# Building a minibinder against the STAS/SEC14 domain-containing protein from Tepidibacillus

The target is a STAS/SEC14 domain-containing protein from Tepidibacillus.

Target sequence: MEHPIIAYPSENRIEWSYRREDSVMLLLELIEKNLLLLQGKPFVFLVDIRLIRYILPDDKKIIFQLIHQIKSHGLVGLAYLVDFRNYIRMQTLISLNQLPFKEVVFKREDEARKYLNDLITDSLKKCIL

Starting binder: DEDDDEEYDEEDLLDMFRDFLDISDDAIDNPDNVSKKQRKVAREVKKKLKEYLKEFINNSEKNEEYIKVILKKVTKLMKKFIKVFRKEKE

Predicted structure:
Amino acid sequence: MEHPIIAYPSENRIEWSYRREDSVMLLLELIEKNLLLLQGKPFVFLVDIRLIRYILPDDKKIIFQLIHQIKSHGLVGLAYLVDFRNYIRMQTLISLNQLPFKEVVFKREDEARKYLNDLITDSLKKCIL
Amino acid sequence: DEDDDEEYDEEDLLDMFRDFLDISDDAIDNPDNVSKKQRKVAREVKKKLKEYLKEFINNSEKNEEYIKVILKKVTKLMKKFIKVFRKEKE
């Protein structure tokens, strides 16, 4: 029994392990709870969809619904972690998004986390300066 | 080639065609957030995707090398799409 949405407050990051069997109502509840742990601070979001071989319309709907829910709560960047079959597919899908921050797709989780850590570090420096 | 362990099969490529055609249609049919240039590119991409799909379906010998050739063509085409649509993010 794993929690699909986990906050890492010391790194200003929330991670979502996407699974089709998760209830949307549960996901919305969990995202609200995890946002509280960040105390309104700027944060980055990692969406791990590596378990999905083919992204279906319902997958897109759920994923972007959660992003829409959190985008106004201090979200400064997104990374998607995908199976190689979805690398160009996901880049194409997100190219249509109208978000005020960059979205990047990765195949390797260490690269995704490094990108997000660098991004939030740079964002926090701008807030201080 | 030998460093390319990420192997697509026929079903993967057909799924990509379906998804990319749907995405192109969404861009064409959603004029509120799509510039005239972006819609033109989406129509061109849709047309070429249909041509590549027809070529793929009509080929009786779909070995690994042929799938890689079509995949490269589709990927190059979708990178053009991505480049045009990412520029409109401000």

Every structure and every outcome described here was computed by a structure prediction model, and none has been tested at the bench.

## 1. M16I + N33Q + R86Q

The M16I + N33Q + R86Q change was predicted to hurt binding badly, so the starting design remained the running best. In that design, the binder's M16, on the first helix, lay against the target's R89. N33, in a loop, only grazed the target's Q98, and R86, on the third helix, did the same with S95. The variant's placement on the target was too uncertain for its new contacts to be read, so the loss cannot be assigned to any one mutation.

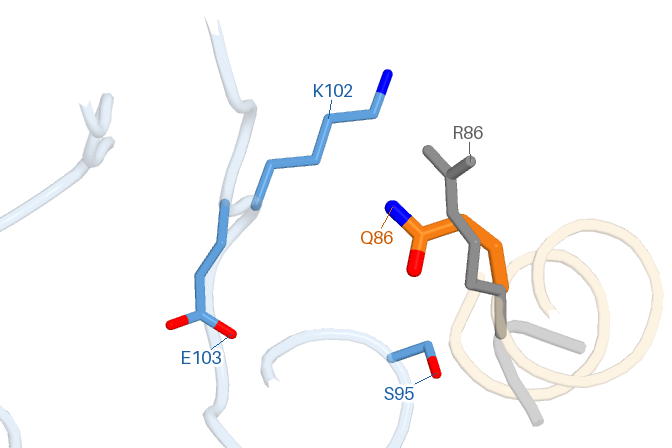
Close-up of R86Q, with the old side chain in gray, the new one in orange and the target's S95, K102 and E103 in blue. Dashes in these pictures mark polar contacts in a single prediction; the description keeps to bonds found in a majority of the models.

## 2. D15Y + F81Y

Set against the running best, the D15Y + F81Y variant was predicted to underperform it, and it was not carried forward. On the binder's first helix, Y15 still rested against the target's Y54, as D15 had. On the third helix, F81 had touched the target's T92 and L96, while Y81 kept only T92. A new salt bridge from the binder's E2 to the target's R108 did not make up the difference. One plausible reason is that tyrosine's polar hydroxyl suited the surroundings of L96 less well than plain phenylalanine, though the two mutations were not separated.

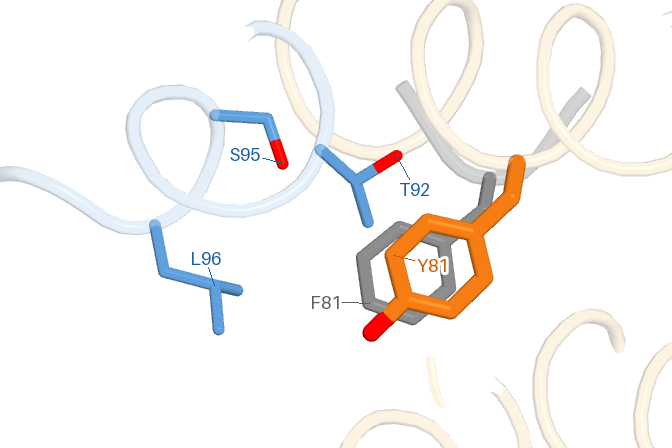
Close-up of F81Y with the target's T92, S95 and L96.

## 3. E6L

With E6L, the overall complex was modelled as more loosely bound, and the running best stood. E6 sits in the loop before the binder's first helix, where it lay against the target's F84 and formed a salt bridge with K107. L6 kept the contact with F84 but, having no charge, could not pair with K107. As this was the only mutation, the lost salt bridge is a likely cause.

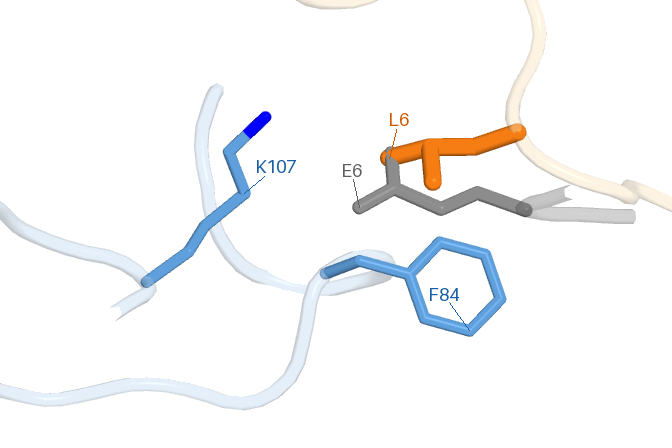
Close-up of E6L with the target's F84 and K107.

## 4. M16L + F85M

The M16L + F85M change was predicted to hurt binding badly, and the running best was kept. M16 had lain against the target's R89, and F85, on the binder's third helix, against S95 and L96. Both replacements are hydrophobic, so neither is an obvious mismatch. The variant had no dependable predicted placement, and the contacts therefore do not explain the result.

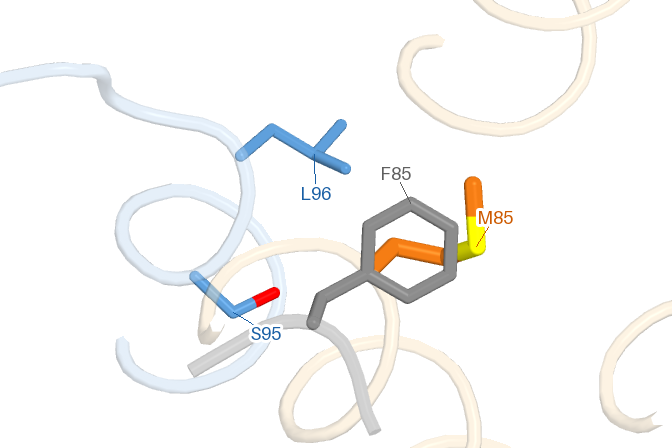
Close-up of F85M, with the variant laid onto the earlier design's pose, beside the target's S95 and L96.

## 5. M16D + D19E + I82L

Judged against the running best, the M16D + D19E + I82L variant was predicted to underperform it by a wide margin, and it was dropped. M16 had touched the target's R89, D19 had only grazed K60 and R89, and I82, on the third helix, had sat against I88, Q91 and T92. The new pose was too uncertain to show what replaced these contacts. M16D is the most drastic swap chemically, since it puts a charge where a hydrophobic side chain had been, and that may have contributed even with the basic R89 nearby.

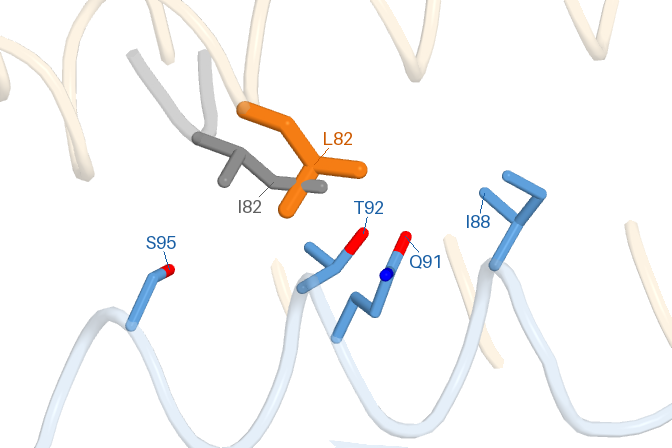
Close-up of I82L with the target's I88, Q91, T92 and S95.

## 6. D19Q + F85H

With D19Q + F85H, the overall complex was modelled as far more loosely bound, so the running best did not change. Q19 looked well engaged: it hydrogen-bonded to the target's R89 and to the backbone of I55, and lay against R89, where D19 had made only slight contact. H85 still touched S95 and L96, as F85 had. Elsewhere, the binder's K79 gained contact with I88, but E6 lost its salt bridge with K107. Histidine is more polar than phenylalanine, which may have suited L96 poorly. Extra hydrogen bonds, at any rate, did not guarantee a better prediction.

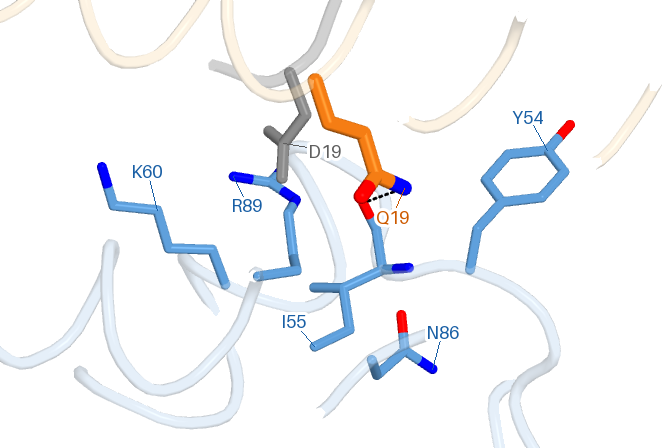
Close-up of D19Q with the target's Y54, I55, K60, N86 and R89.

## 7. T75L

The T75L change was predicted to hurt binding badly, and the running best was retained. T75, on the binder's third helix, had no lasting contact with the target. L75 reached the target's I88, a hydrophobic pairing that looks favorable on paper. The contacts do not explain the loss. Leucine is bulkier than threonine, and it may have disturbed its surroundings.

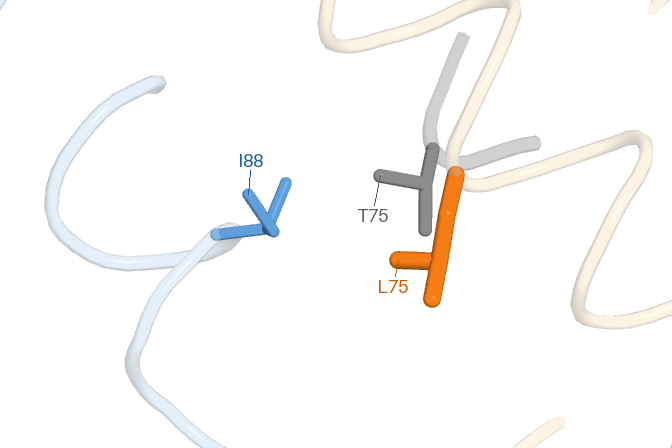
Close-up of T75L with the target's I88.

## 8. D12W + D15R

Compared with the running best, the D12W + D15R variant was predicted to underperform it by a wide margin, and it was not adopted. On the binder's first helix, D12 had formed salt bridges with the target's R53 and R85, and its backbone had hydrogen-bonded to R89. W12 instead lay against Y54 and R85. R15 stayed against Y54 and gained a backbone hydrogen bond to it. The binder's E6 lost its salt bridge with K107, and Y8 lost its contacts with F84. Giving up an acid that paired with two arginines is a likely part of the cost, though D15R changed at the same time.

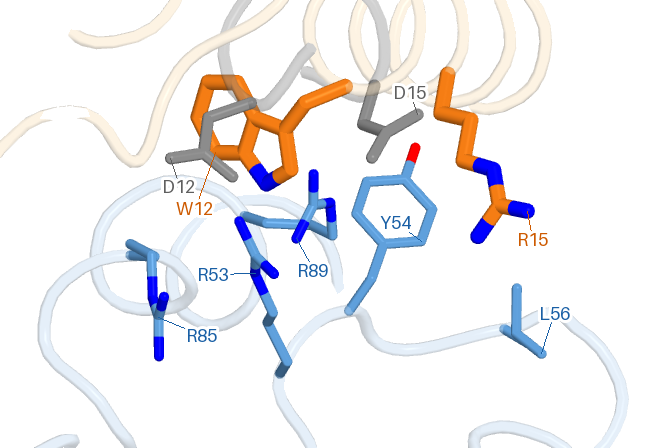
Close-up of D12W and D15R with the target's R53, Y54, L56, R85 and R89.

## 9. Y8F + D19N

With Y8F + D19N, the overall complex was modelled as far more loosely bound, and the running best held its place. Y8, in the loop before the first helix, had rested against the target's F84 and R85, and its side chain had hydrogen-bonded to the backbone of F84. D19 had only grazed K60 and R89. The variant's pose was not reliable enough to compare. Phenylalanine lacks the hydroxyl needed for Y8's hydrogen bond, which may account for part of the loss.

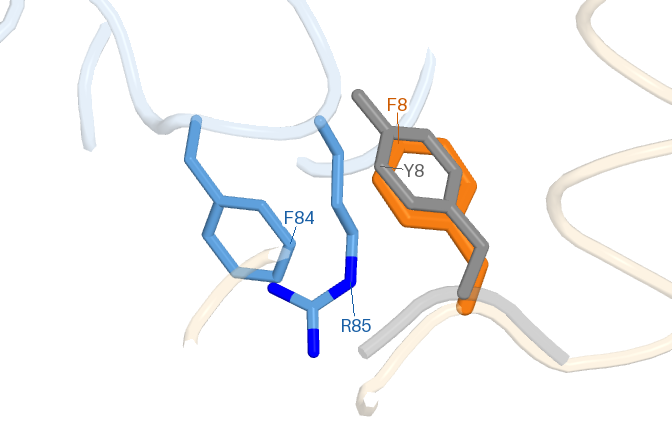
Close-up of Y8F with the target's F84 and R85.

## 10. F20Y + I23V

The F20Y + I23V change was predicted to hurt binding badly, and the running best was left as it was. Both positions lie on the binder's first helix. Y20 kept F20's contacts with the target's I88, R89 and T92 and added a hydrogen bond to the backbone of R89. V23 still touched T92 and L93. The losses were elsewhere: E6 no longer paired with K107, and F81 no longer reached L96. The contacts at the mutated positions do not explain the outcome.

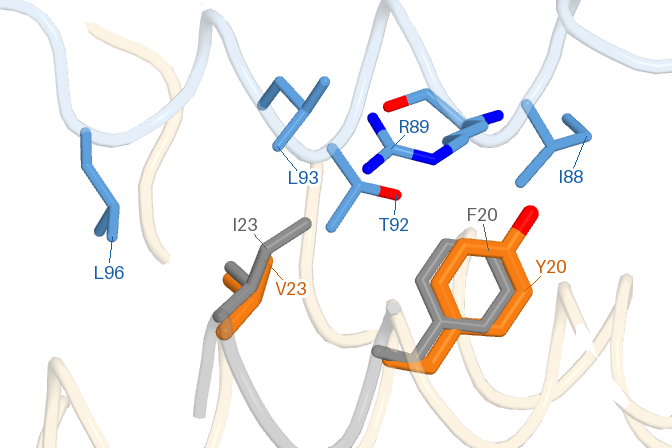
Close-up of F20Y and I23V with the target's I88, R89, T92, L93 and L96.

## 11. F81Y + R86F

Measured against the running best, the F81Y + R86F variant was predicted to underperform it by a wide margin, and it was set aside. F81 had lain against the target's T92 and L96, and R86 had only brushed S95. No trustworthy placement emerged, so the new contacts are unknown. The hydroxyl added beside L96 may again have been unwelcome, but R86F could equally be responsible.

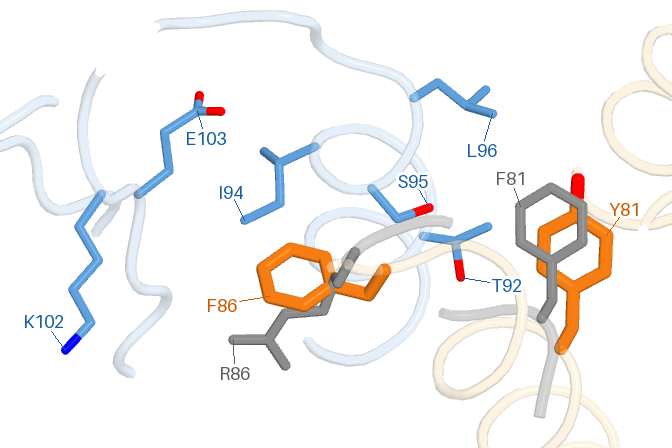
Close-up of F81Y and R86F with the target's T92, I94, S95, L96, K102 and E103.

## 12. E6I

With E6I, the overall complex was modelled as far more loosely bound, and the running best was unchanged. I6 still touched the target's F84, but the salt bridge between E6 and K107 was gone. Y8 also lost its hydrogen bond to the backbone of F84, while K79 gained contact with I88. An uncharged side chain cannot pair with K107, which probably explains at least part of the loss.

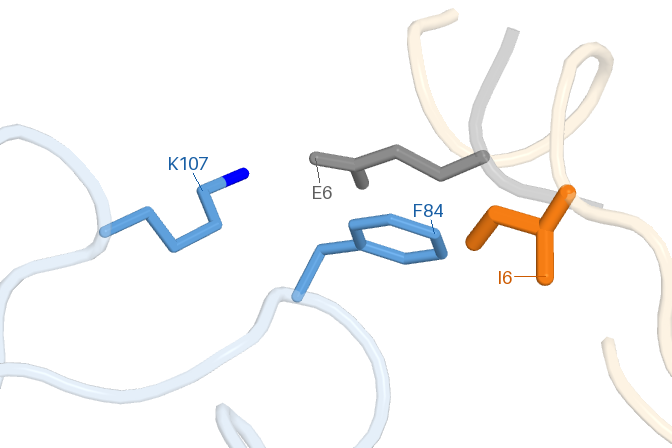
Close-up of E6I with the target's F84 and K107.

## 13. D15S

The D15S change was predicted to help binding, and this variant became the running best. D15 had rested against the target's Y54. S15 kept that contact and added a hydrogen bond to R89. With no other mutation present, the gain belongs to this swap, and the small, polar serine's new hydrogen bond is a reasonable explanation.

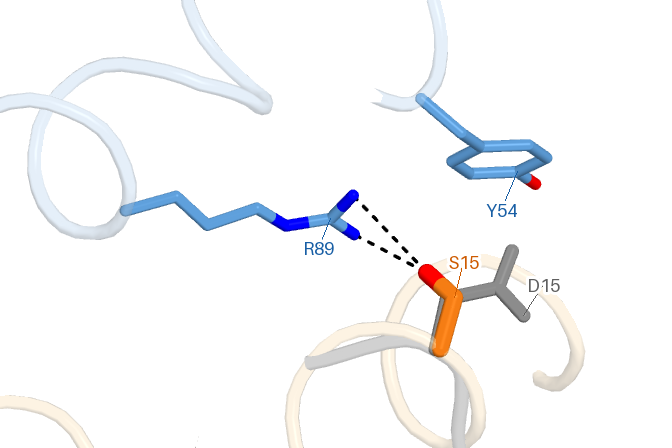
Close-up of D15S with the target's Y54 and R89.

## 14. D19S + F85M

Against the new running best, the D19S + F85M variant was predicted to outperform it, and it took over that role. D19 had by now formed a salt bridge with the target's R89. S19 gave that up but still lay against R89. M85 kept F85's contacts with S95 and L96. Elsewhere, the binder's D26 gained a salt bridge with K60, N33 a backbone hydrogen bond to Q98, and I82 a contact with S95. D3 lost its salt bridge with K107, and Y8 its contact with R85. The new contacts may outweigh the lost ones, but the two mutations cannot be credited separately.

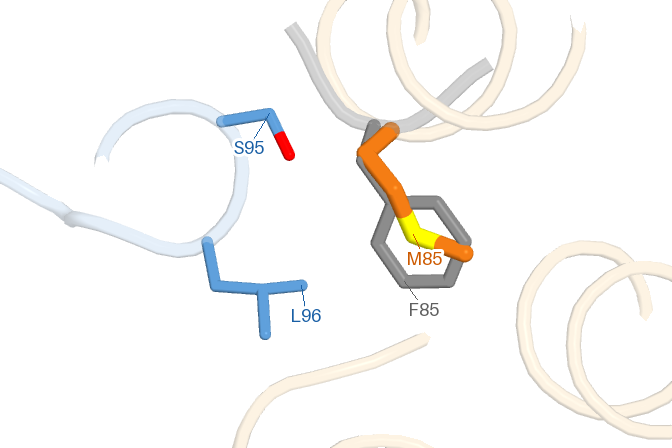
Close-up of F85M with the target's S95 and L96.

## 15. E7L + M16G

With E7L + M16G, the overall complex was modelled as far more loosely bound, so the running best was kept. E7, in the loop before the first helix, had only skimmed the target's F84, and M16 had made slight contact with R85 and R89. The variant's pose was too uncertain to interpret. Glycine has no side chain to offer the target and tends to weaken helices, so M16G is a plausible contributor.

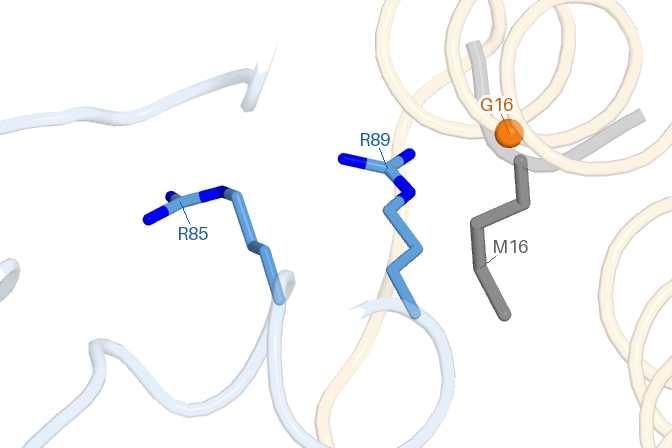
Close-up of M16G with the target's R85 and R89.

## 16. L13M + M16L + F20L

The L13M + M16L + F20L change was predicted to help binding, and this variant became the running best. All three positions are on the binder's first helix. Residue 13 had no lasting contact with the target before or after. L16 now lay against I88, where M16 had only grazed R85 and R89. L20 kept F20's contacts with R89 and T92 but gave up I88. Y8 gained contact with R85 and a hydrogen bond to its backbone, and M78 reached I88, while T75 lost its own contact there. The hydrophobic pairing of L16 with I88 may have helped, but the mutations were not tested apart.

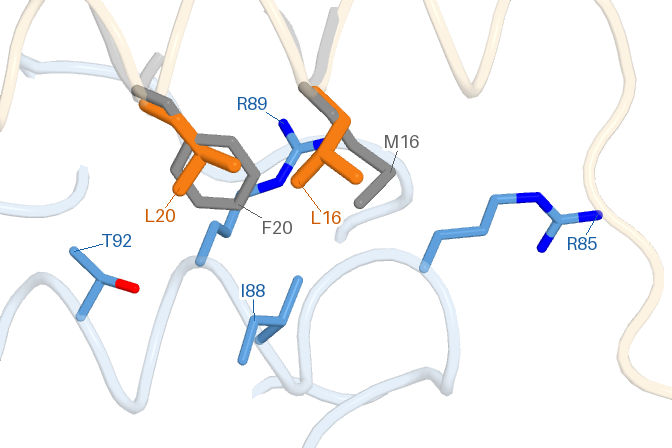
Close-up of F20L and M16L with the target's R85, I88, R89 and T92.

## 17. D1S

Held up against the running best, the D1S variant was predicted to match it, and the running best was retained. D1, at the start of the binder's leading loop, had barely reached the target's R108, and S1 did not touch the target. N33 lost its contact with Q98 and R86 its contact with S95. D1 was so slightly engaged that replacing it probably cost little.

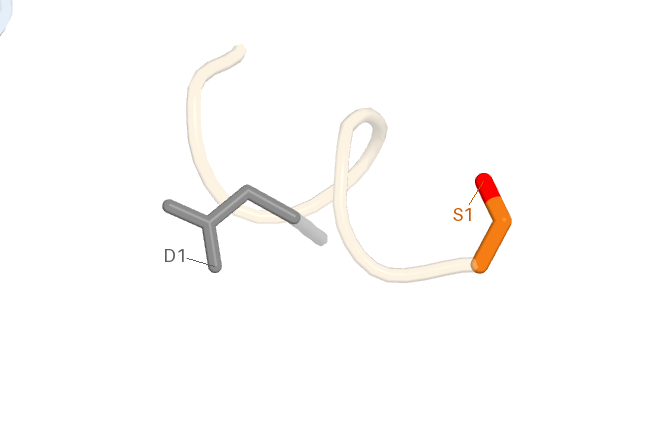
Close-up of D1S, with the old binder laid onto the new pose and no target residue close enough to be drawn.

## The overall best design

The best design was the L13M + M16L + F20L variant, which also carried D15S, D19S and F85M. It was predicted to bind far better than the starting design.

Final binder: DEDDDEEYDEEDMLSLFRSLLDISDDAIDNPDNVSKKQRKVAREVKKKLKEYLKEFINNSEKNEEYIKVILKKVTKLMKKFIKVMRKEKE

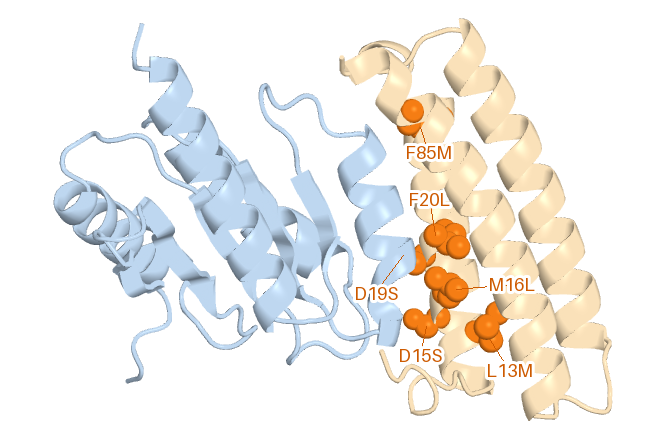
The whole final complex, with the target in pale blue, the binder in pale orange and the side chains that differ from the start shown as orange spheres.

## What this target wants from a binder

The predictions favor acidic side chains opposite the target's basic residues. E6 pairs with K107, and both uncharged replacements tested there alone were predicted to weaken binding. D12 pairs with R53 and R85, and its one replacement, tryptophan, came in a losing pair. D9 with R53 and D26 with K60 follow the same pattern but were never mutated.

Acid is not needed everywhere. Serine was favored at position 15 on its own, and at position 19 alongside F85M. Other replacements at both positions appeared only in losing combinations.

Y8 appears to need its hydroxyl, which bonds to the target's backbone at F84 and R85, though Y8F was tested only together with D19N.

Between these polar contacts, the first and third helices should present hydrophobic side chains to I88, T92, L93 and L96. Positions 16, 20, 23, 78, 81, 82 and 85 do this in the final design. Leucine at 16 and 20 and methionine at 85 belonged to winning combinations, yet M16L and F85M failed together in the starting design, so context matters. Aspartate or glycine at 16, tyrosine at 81 and histidine at 85 are best avoided, with the caution that each was tested only alongside other changes.

T75 is best left alone, since leucine there was predicted to be costly despite touching I88. A new contact is therefore not proof of a better binder. D1 seems free to vary.